Fitting a nanobody to a mixed surface on a PIN domain

How can one binder cover exposed hydrophobic side chains while also satisfying the charged and polar groups beside them? That was the problem posed by this site on a PIN domain-containing protein from Betaproteobacteria, a patch made of helices and loops. Every structure and binding effect described here came from prediction, and none from measurement.

The target sequence was: MNSVLLDTSFLISFSDPARAHHTVAVQYYRECVQRQVPMYLSTIVISEFQVKQAINDLPLRNFVVLPFNVDHAMRCGLLIRDLARDPSDDRVRVKDDFKLMAQCDCEGIGHVISEDASTLAKYLDRSRESGAVSAKVVLLRNGFDSTWFENGQTRLVP

The starting nanobody, numbered sequentially along its chain, was: QVQLQESGGGLVQAGGSLKLSCTASGLTSGDYILGWFRQIARKKREFVASINTDIGVKNYLDSVKGRFIISRDDAKNTLYLQMNSLKPEDTAVYYCAAGNWDSNVYDSDGMDYWGQGTQVTVSS

Here is the predicted structure of the unmutated complex.
């Protein structure tokens, strides 16, 4: 795991000690800090989180704020055009998921940590199968898995 | 031995402000949630605000969001609660509390250590 994007469901689990997956969210946060894995926080996610809780309640200095820019918007448009939305999925949710997917693609972010995987994970899997976006989803509901950080030294230096 | 001591309570008019302090001693190495609770009459202590000492996440009771600000001075081992725009319904004994970082802080039963309490009275 070289870098991660944190979605809104992760931030809710991370910030609320009463959430079922709070402990797992904190474990991933601590491991990212210790291993110096960049944790990206999209301005889209910030706007969603701010509805329920002030983003300044979080340790913002440990995150890399990622503005949604023109390159992200252009990539998002191509993903929407090229990936079919299932008619049963919430249209608003899918549009926001595609924005995060576009940010991962443009910025070379390899993983998304999420509690809520049903649409985001589905569309990331389809995107990887078609060769568009390569990011993988790490799910809080599966518990803390340290093997995400054990990428090793298997690659030769170029 | 863990000891928590509150100060800064008093009488204030509605719309006024107070700043509560809690000095903490005897907390061993580890991650704690430090928090403020309040008790009106004989009711169960109600969660007001918390801060996690390791990760820095803050949480607030809905009715105090935007009016109360929790903060911590690590060098002094002191927890603060800045209370602004006070209302008569904020009248209570305010307690400082500490518990394990993964405690259910929204339930007073989840906290391990308590201060003596400080009275806050908001007059109309």
């Amino acid at each position: 795991m070289n870098s991660v994007l944190l979605d809104t469901s992760f931030l809710i689990s991370f910030s609320d000690p009463a959430r079922a997956h709070h402990t797992v969210a904190v474990q991933y946060y601590r491991e990212c800090v210790q291993r110096q894995v960049p944790m990206y926080l999209s301005t889209i996610v910030i706007s969603e989180f701010q509805v329920k809780q002030a983003i300044n309640d979080l340790p913002l200095r440990n995150f890399v704020v990622l503005p949604f820019n023109v390159d992200h918007a252009m990539r998002c448009g191509l993903l929407i055009r090229d990936l079919a939305r299932d008619p049963s999925d919430d249209r608003v949710r899918v549009k926001d998921d595609f924005k995060l997917m576009a940010q991962c693609d443009c910025e070379g972010i390899g993983h998304v940590i999420s509690e809520d995987a049903s649409t985001l994970a589905k569309y990331l899997d389809r995107s990887r199968e078609s060769g568009a976006v390569s990011a993988k989803v790490v799910l809080l509901r599966n518990g803390f898995d340290s093997t995400w950080f054990e990428n090793g030294q298997t690659r030769l230096v170029p | 031995q863990v000891q928590l001591q509150e100060s800064g309570g008093g009488l204030v008019q509605a719309g006024g402000s107070l700043k509560l302090s809690c000095t903490a001693s005897g907390l061993t190495s580890g991650d704690y949630i430090l928090g403020w609770f309040r008790q009106i009459a004989r009711k169960k202590r109600e969660f007001v605000a918390s801060i996690n000492t390791d990760i820095g996440v803050k949480n607030y009771l809905d009715s105090v969001k935007g009016r109360f600000i929790i903060s911590r001075d690590d060098a002094k081992n002191t927890l603060y609660l800045q209370m602004n725009s006070l209302k008569p319904e904020d009248t209570a004994v305010y307690y400082c509390a500490a518990g394990n970082w993964d405690s259910n802080v929204y339930d007073s039963d989840g906290m391990d250590y308590w201060g003596q309490g400080t009275q806050v009275t908001v007059s109309s």

In the starting model, the binder's CDR2 laid I55 and V57 against target F14 and its neighbors, while binder K58 and N59 made hydrogen bonds. Binder D31 and D54 paired with target R30, and CDR3 reached target D16, P17, A18, T23 and V26. This design served as the current lead until a mutant improved on it.

The first mutant combined I33→M in CDR1 with D54→R and V57→D in CDR2. Put simply, these swaps made the binder stick far less tightly in the prediction. No reliable pose emerged. Binder I33 had rested on target P17, D54 had paired with target R30, and V57 had covered target F14, S15 and L58. Setting arginine against arginine and burying a carboxylate among hydrophobic groups were both plausible causes.

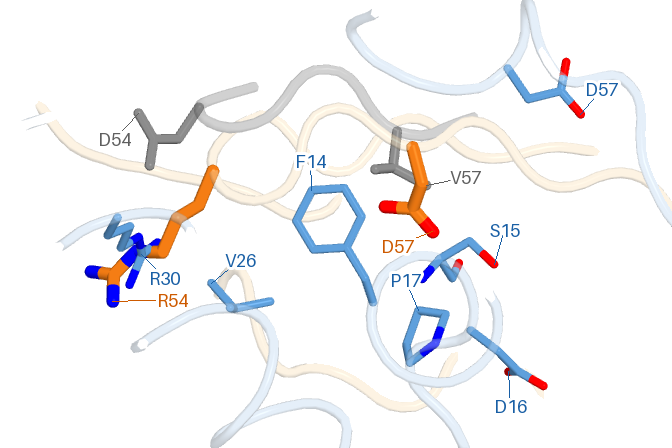
Binder V57→D and D54→R laid onto the earlier pose near target F14, S15 and R30, with old side chains gray, new ones orange and target residues blue. Dashes in these pictures mark polar contacts in a single prediction; only those that persist from model to model count as bonds in the text.

Next came I55→V in CDR2 and Y106→R in CDR3. Their predicted effect on affinity was strongly detrimental. Binder I55 had nestled against target F14, V26 and Y29, while Y106 had hydrogen-bonded to target D16 and lain across D16, P17 and A18. Arginine might seem suited to an aspartate, but it lacks the ring's broad face. With no dependable pose, neither swap could be singled out.

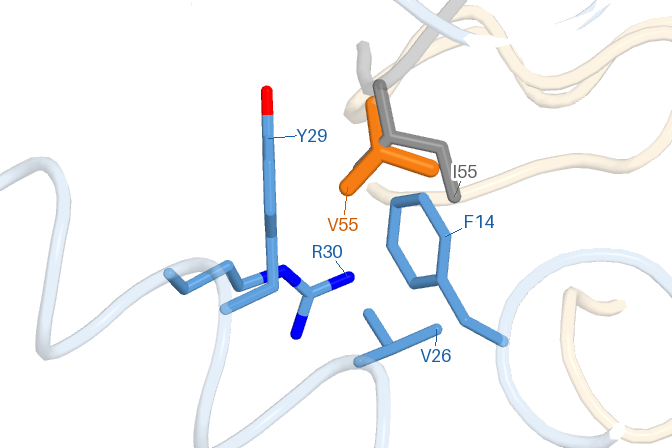
Binder I55→V beside target F14, V26, Y29 and R30.

Another mutant carried V105→P, G110→A and M111→I, all in CDR3. It seemed from the model that these swaps were inconsequential for binding. Proline touched target P17 just as valine had, one small nonpolar side chain standing in for another. Binder positions 110 and 111 had no lasting contact before or after.

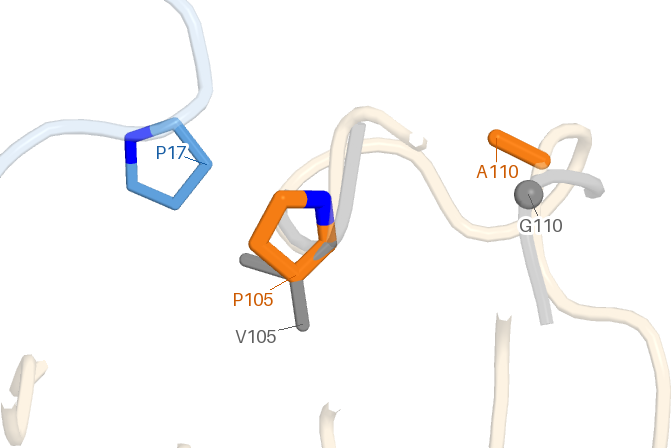
Binder V105→P and G110→A, with target P17.

D31→E in CDR1 was paired with D102→Y in CDR3. What they did, basically, was sharply reduce predicted binding. The complex could no longer be modelled with confidence. Binder D31 had formed a salt bridge with target R30, and D102 had only grazed target T23. Glutamate kept the charge but altered its reach, and tyrosine added considerable bulk, so either might have disturbed the fit.

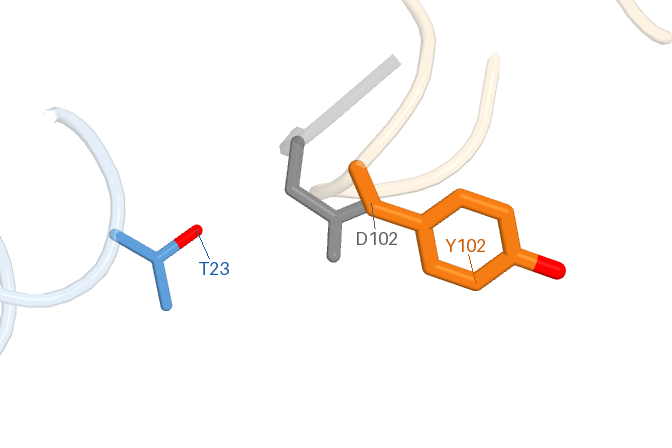
Binder D102→Y laid onto the earlier pose near target T23.

Within CDR2, I55→P was then tried with K58→R. Put simply, the binder was expected to stick about as tightly as before. Proline kept contact with target F14 and Y29 but lost V26. Arginine preserved lysine's main-chain hydrogen bonds to target Q53 and D57, still leaned on D57, and added a bond to the backbone of target N56. The backbone of binder D54 also bonded to target R30. Gains may have offset the loss, and the current lead stayed.

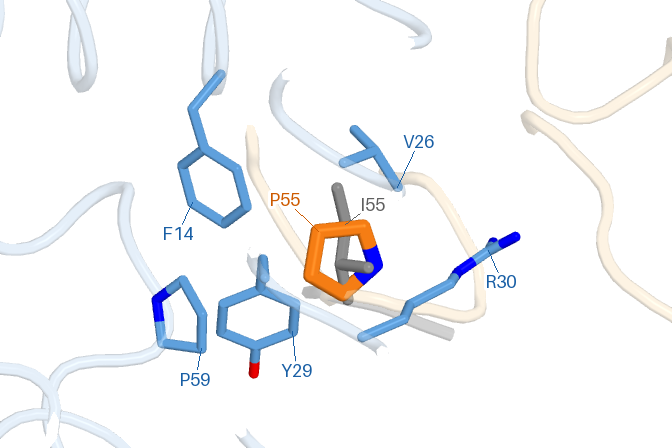
Binder I55→P among target F14, V26, Y29, R30 and P59.

The next swaps were V57→W in CDR2 and W101→D in CDR3. Their computed effect on affinity was severely detrimental, with no trustworthy pose. Binder V57 had fitted against target F14, S15 and L58, where an indole may have been too large. Binder W101 had covered target T23 and V26, and a small charged aspartate would be a poor substitute on that surface.

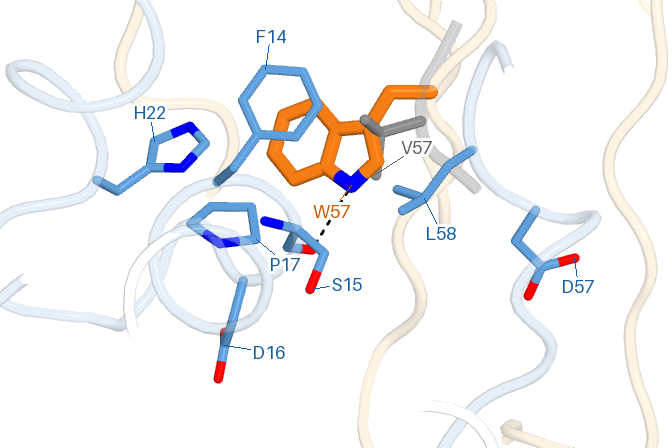
Binder V57→W near target F14, S15, D57 and L58.

K58→N in CDR2 came with N104→Y in CDR3. Placed in the current lead, they seemed highly unfavorable to predicted binding. The model failed to settle on a pose. Asparagine could in principle keep the main-chain bonds of binder K58, but it lacked the length and positive charge that lysine had laid against target D57. Tyrosine also put a large ring where binder N104 had just brushed target A18.

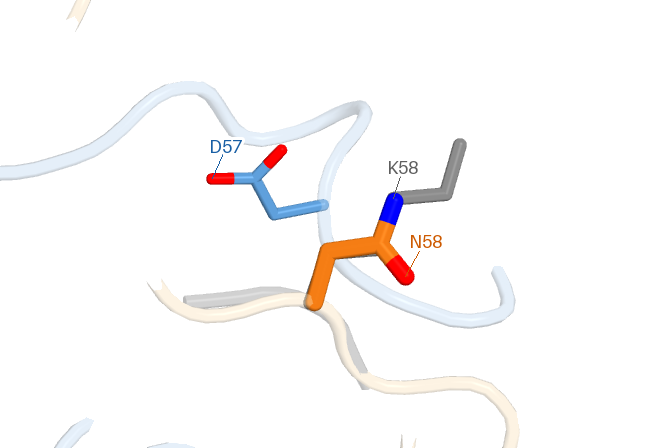
Binder K58→N beside target D57.

Another mutant joined I55→W in CDR2 to W101→T in CDR3. What this did, basically, was greatly reduce modelled binding. No convincing complex formed. Tryptophan may have crowded target F14, V26 and Y29, where isoleucine had fitted, while threonine offered much less surface to target T23 and V26. Moving a large ring from one loop to another did not appear to be an even trade.

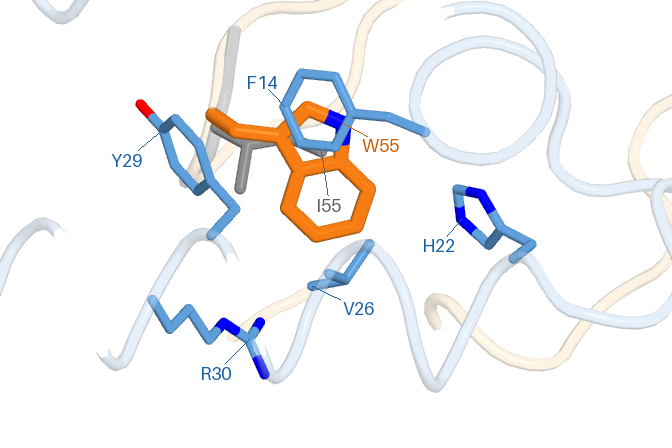
Binder I55→W near target F14, H22, V26, Y29 and R30.

N100→R and M111→I were tested together in CDR3. Put simply, the prediction had this binder sticking much as before. Neither position held a steady contact with either side chain. Elsewhere, binder N104 settled onto target A18 and binder D31 lost its salt bridge to target R30, which suggested that this bridge was not essential. The current lead was retained.

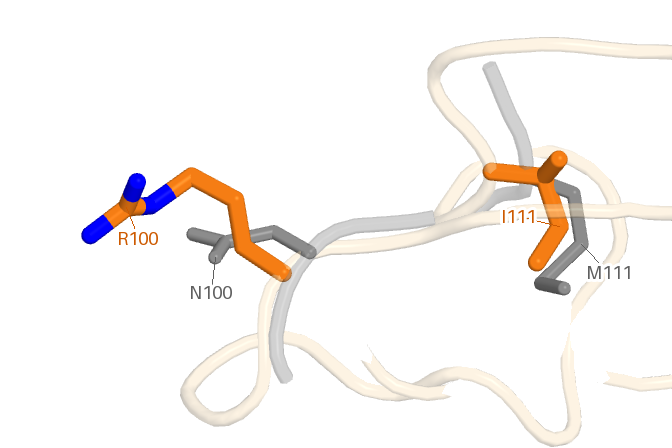
Binder N100→R and M111→I, with no target residue near enough to draw.

Then came G56→P in CDR2 and N104→S in CDR3. The predicted effect on affinity was heavily detrimental, and the pose became uncertain. Binder G56 had only skimmed target D57, and N104 target A18, so lost contacts explained little. Glycine permits backbone angles that proline forbids, and the swap may have distorted the loop between binder I55 and V57.

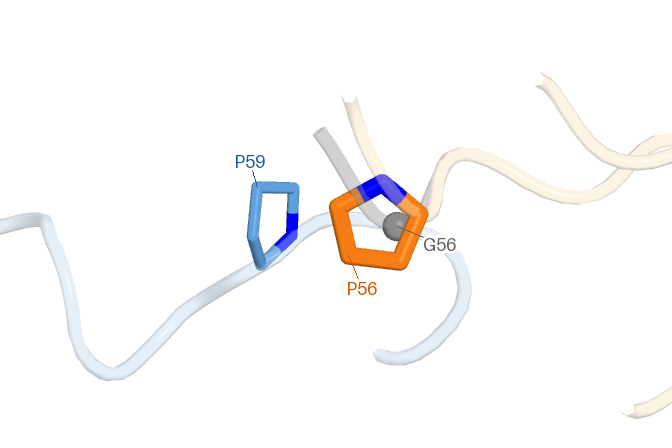
Binder G56→P near target P59.

G30→N in CDR1 was combined with V105→P in CDR3. In the model, this pair seemed favorable to binding. The contacts did not show why: binder position 30 still had no regular partner, and proline met target P17 as valine had. Both swaps restrict the backbone and might have steadied the loops, although V105→P had brought no gain in its earlier company. Both were carried forward in the new current lead.

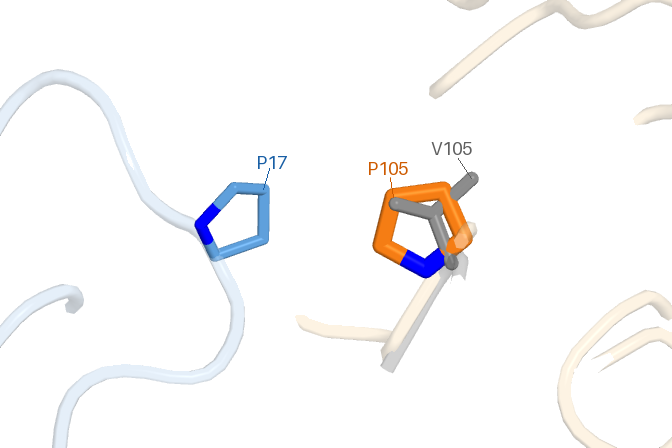
Binder V105→P against target P17.

The following mutant added D54→E in CDR2 and M111→I in CDR3. What these swaps did, basically, was reduce predicted binding. Glutamate kept the salt bridge to target R30, and binder position 111 still made no steady contact. Binder D31 lost its own bridge to R30, but that had happened before without a penalty, so the cause remained unclear.

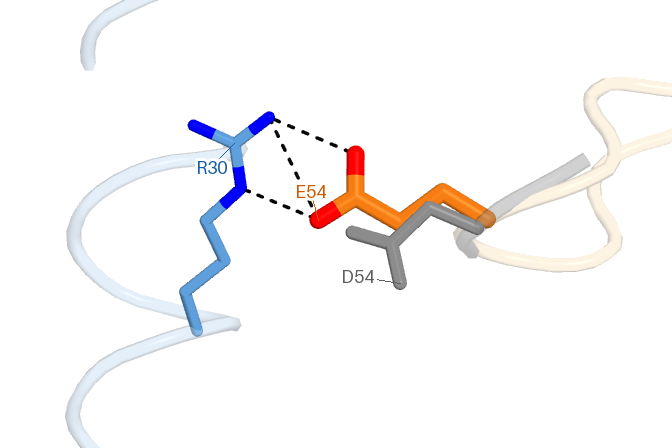
Binder D54→E beside target R30.

W101→Y and P105→I were made together in CDR3. Put simply, they were predicted to make the binder stick less tightly. Tyrosine still reached target V26 but gave up T23, isoleucine took over the contact with target P17, and the bridge from binder D31 to target R30 disappeared. The smaller ring may have covered too little of the helix, though removing proline could also have loosened the loop.

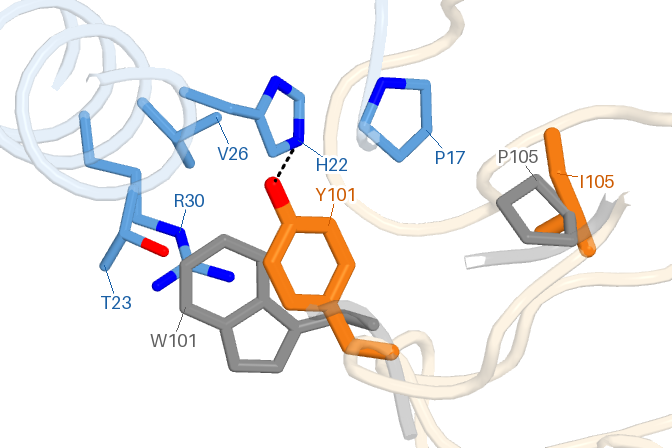
Binder W101→Y and P105→I near target P17, T23, V26 and R30.

One mutant concentrated G56→N, K58→H and N59→M in CDR2. The expected effect on affinity was strongly detrimental. No pose could be trusted. The amide of binder N59 had hydrogen-bonded to target Q53 and the backbone of target S15, a role methionine could not fill. The loop also lost its flexible glycine and the lysine lying along target D57, so there were several possible causes.

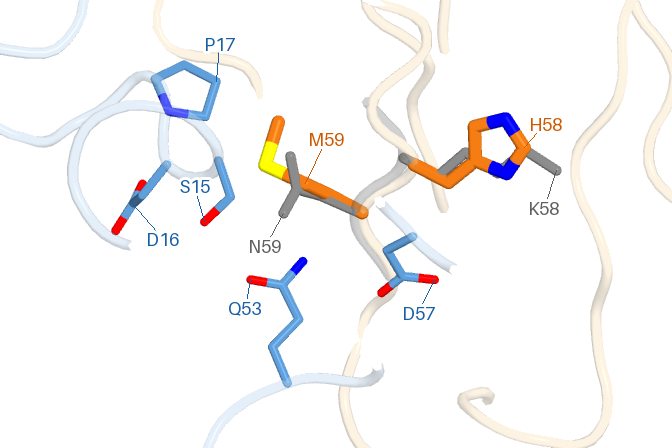
Binder N59→M and K58→H laid onto the earlier pose near target S15, Q53 and D57.

D54→E in CDR2 was also tried with G110→N in CDR3. Placed in the current lead, these swaps seemed favorable to computed binding. The longer glutamate now lay against target R30 as well as forming the salt bridge, and binder N104 gained contact with target A18. Binder position 110 remained without a steady partner. Because D54→E had also appeared in a weaker mutant, any benefit apparently depended on context. Both swaps entered the current lead.

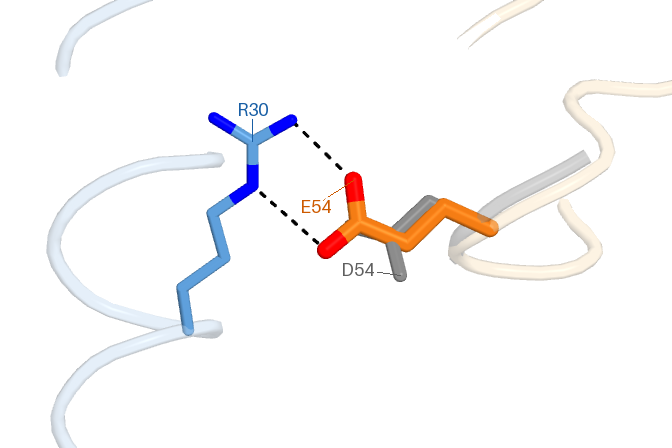
Binder D54→E and target R30.

T53→L in CDR2 was added with N100→R and D102→N in CDR3. What they did, basically, was boost predicted binding. Binder positions 53 and 100 had no persistent contact before or after, and N102 lightly touched target P17 as well as T23. Such faint contacts hardly explained the gain, which might have come from loop shape or from the more positive charge. All three were kept in the current lead.

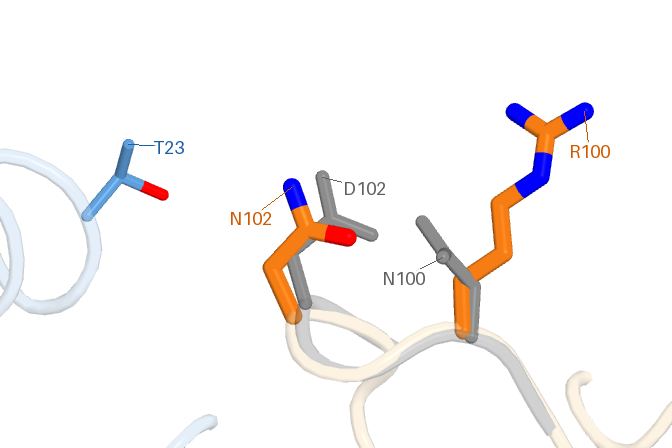
Binder D102→N and N100→R, with target T23.

K58→D and N59→S in CDR2 were then combined with N104→R in CDR3. Put simply, the binder was expected to stick far less tightly. It had no credible pose. Aspartate at binder position 58 would face the like charge of target D57, serine was probably too short to link target S15 and Q53, and arginine may have crowded target A18. The current lead stood.

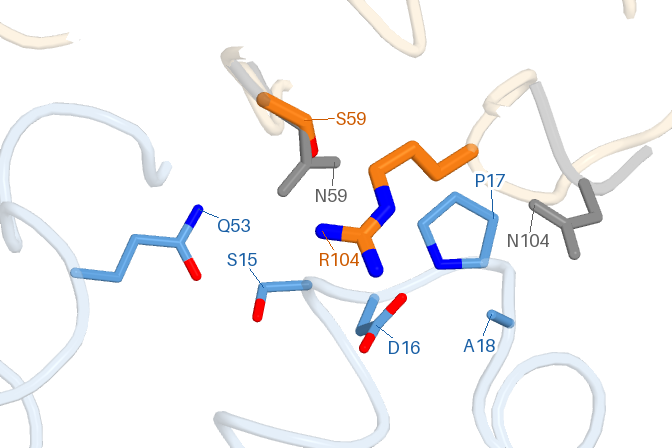
Binder N59→S and N104→R laid onto the earlier pose near target S15, A18 and Q53.

The best design overall carried G30→N, T53→L, D54→E, N100→R, D102→N, V105→P and G110→N. It was predicted to bind far better than the start, and its interface was modelled with confidence.

Its sequence was: QVQLQESGGGLVQAGGSLKLSCTASGLTSNDYILGWFRQIARKKREFVASINLEIGVKNYLDSVKGRFIISRDDAKNTLYLQMNSLKPEDTAVYYCAAGRWNSNPYDSDNMDYWGQGTQVTVSS

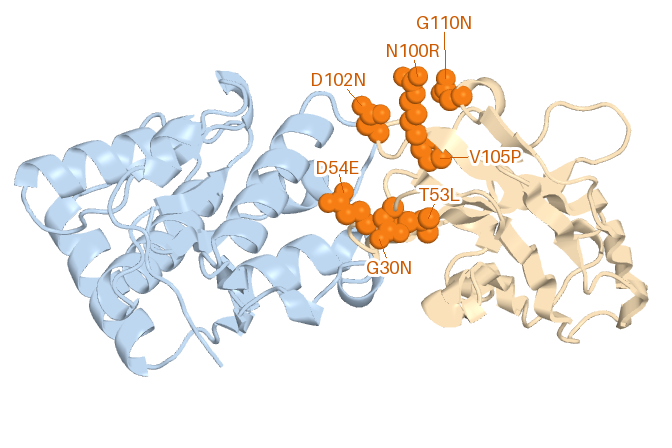
The final complex, with the target pale blue, the binder pale orange and side chains that differ from the start as orange spheres.

Since swaps always came in groups, the lessons were inferences. The predictions favored a preserved CDR2 core: compact nonpolar side chains at binder positions 55 and 57 against target F14 and its neighbors, with glycine between them. They favored a long positive side chain at binder 58 along target D57, asparagine at 59 for target S15 and Q53, and an acid at 54 for target R30. Framework Y60 also stayed against target D57.

In CDR3, they favored tryptophan at binder 101 over target T23, V26 and R30, proline or valine at 105 on target P17, and asparagine at 104 and tyrosine at 106 by target A18, the tyrosine also bonding to D16. They disfavored mutants that set like charges against target R30 or D57, put an acid or a bulky ring into the hydrophobic CDR2 contacts, or shrank binder W101. Improvements came when this core kept its chemistry and the positions around it varied.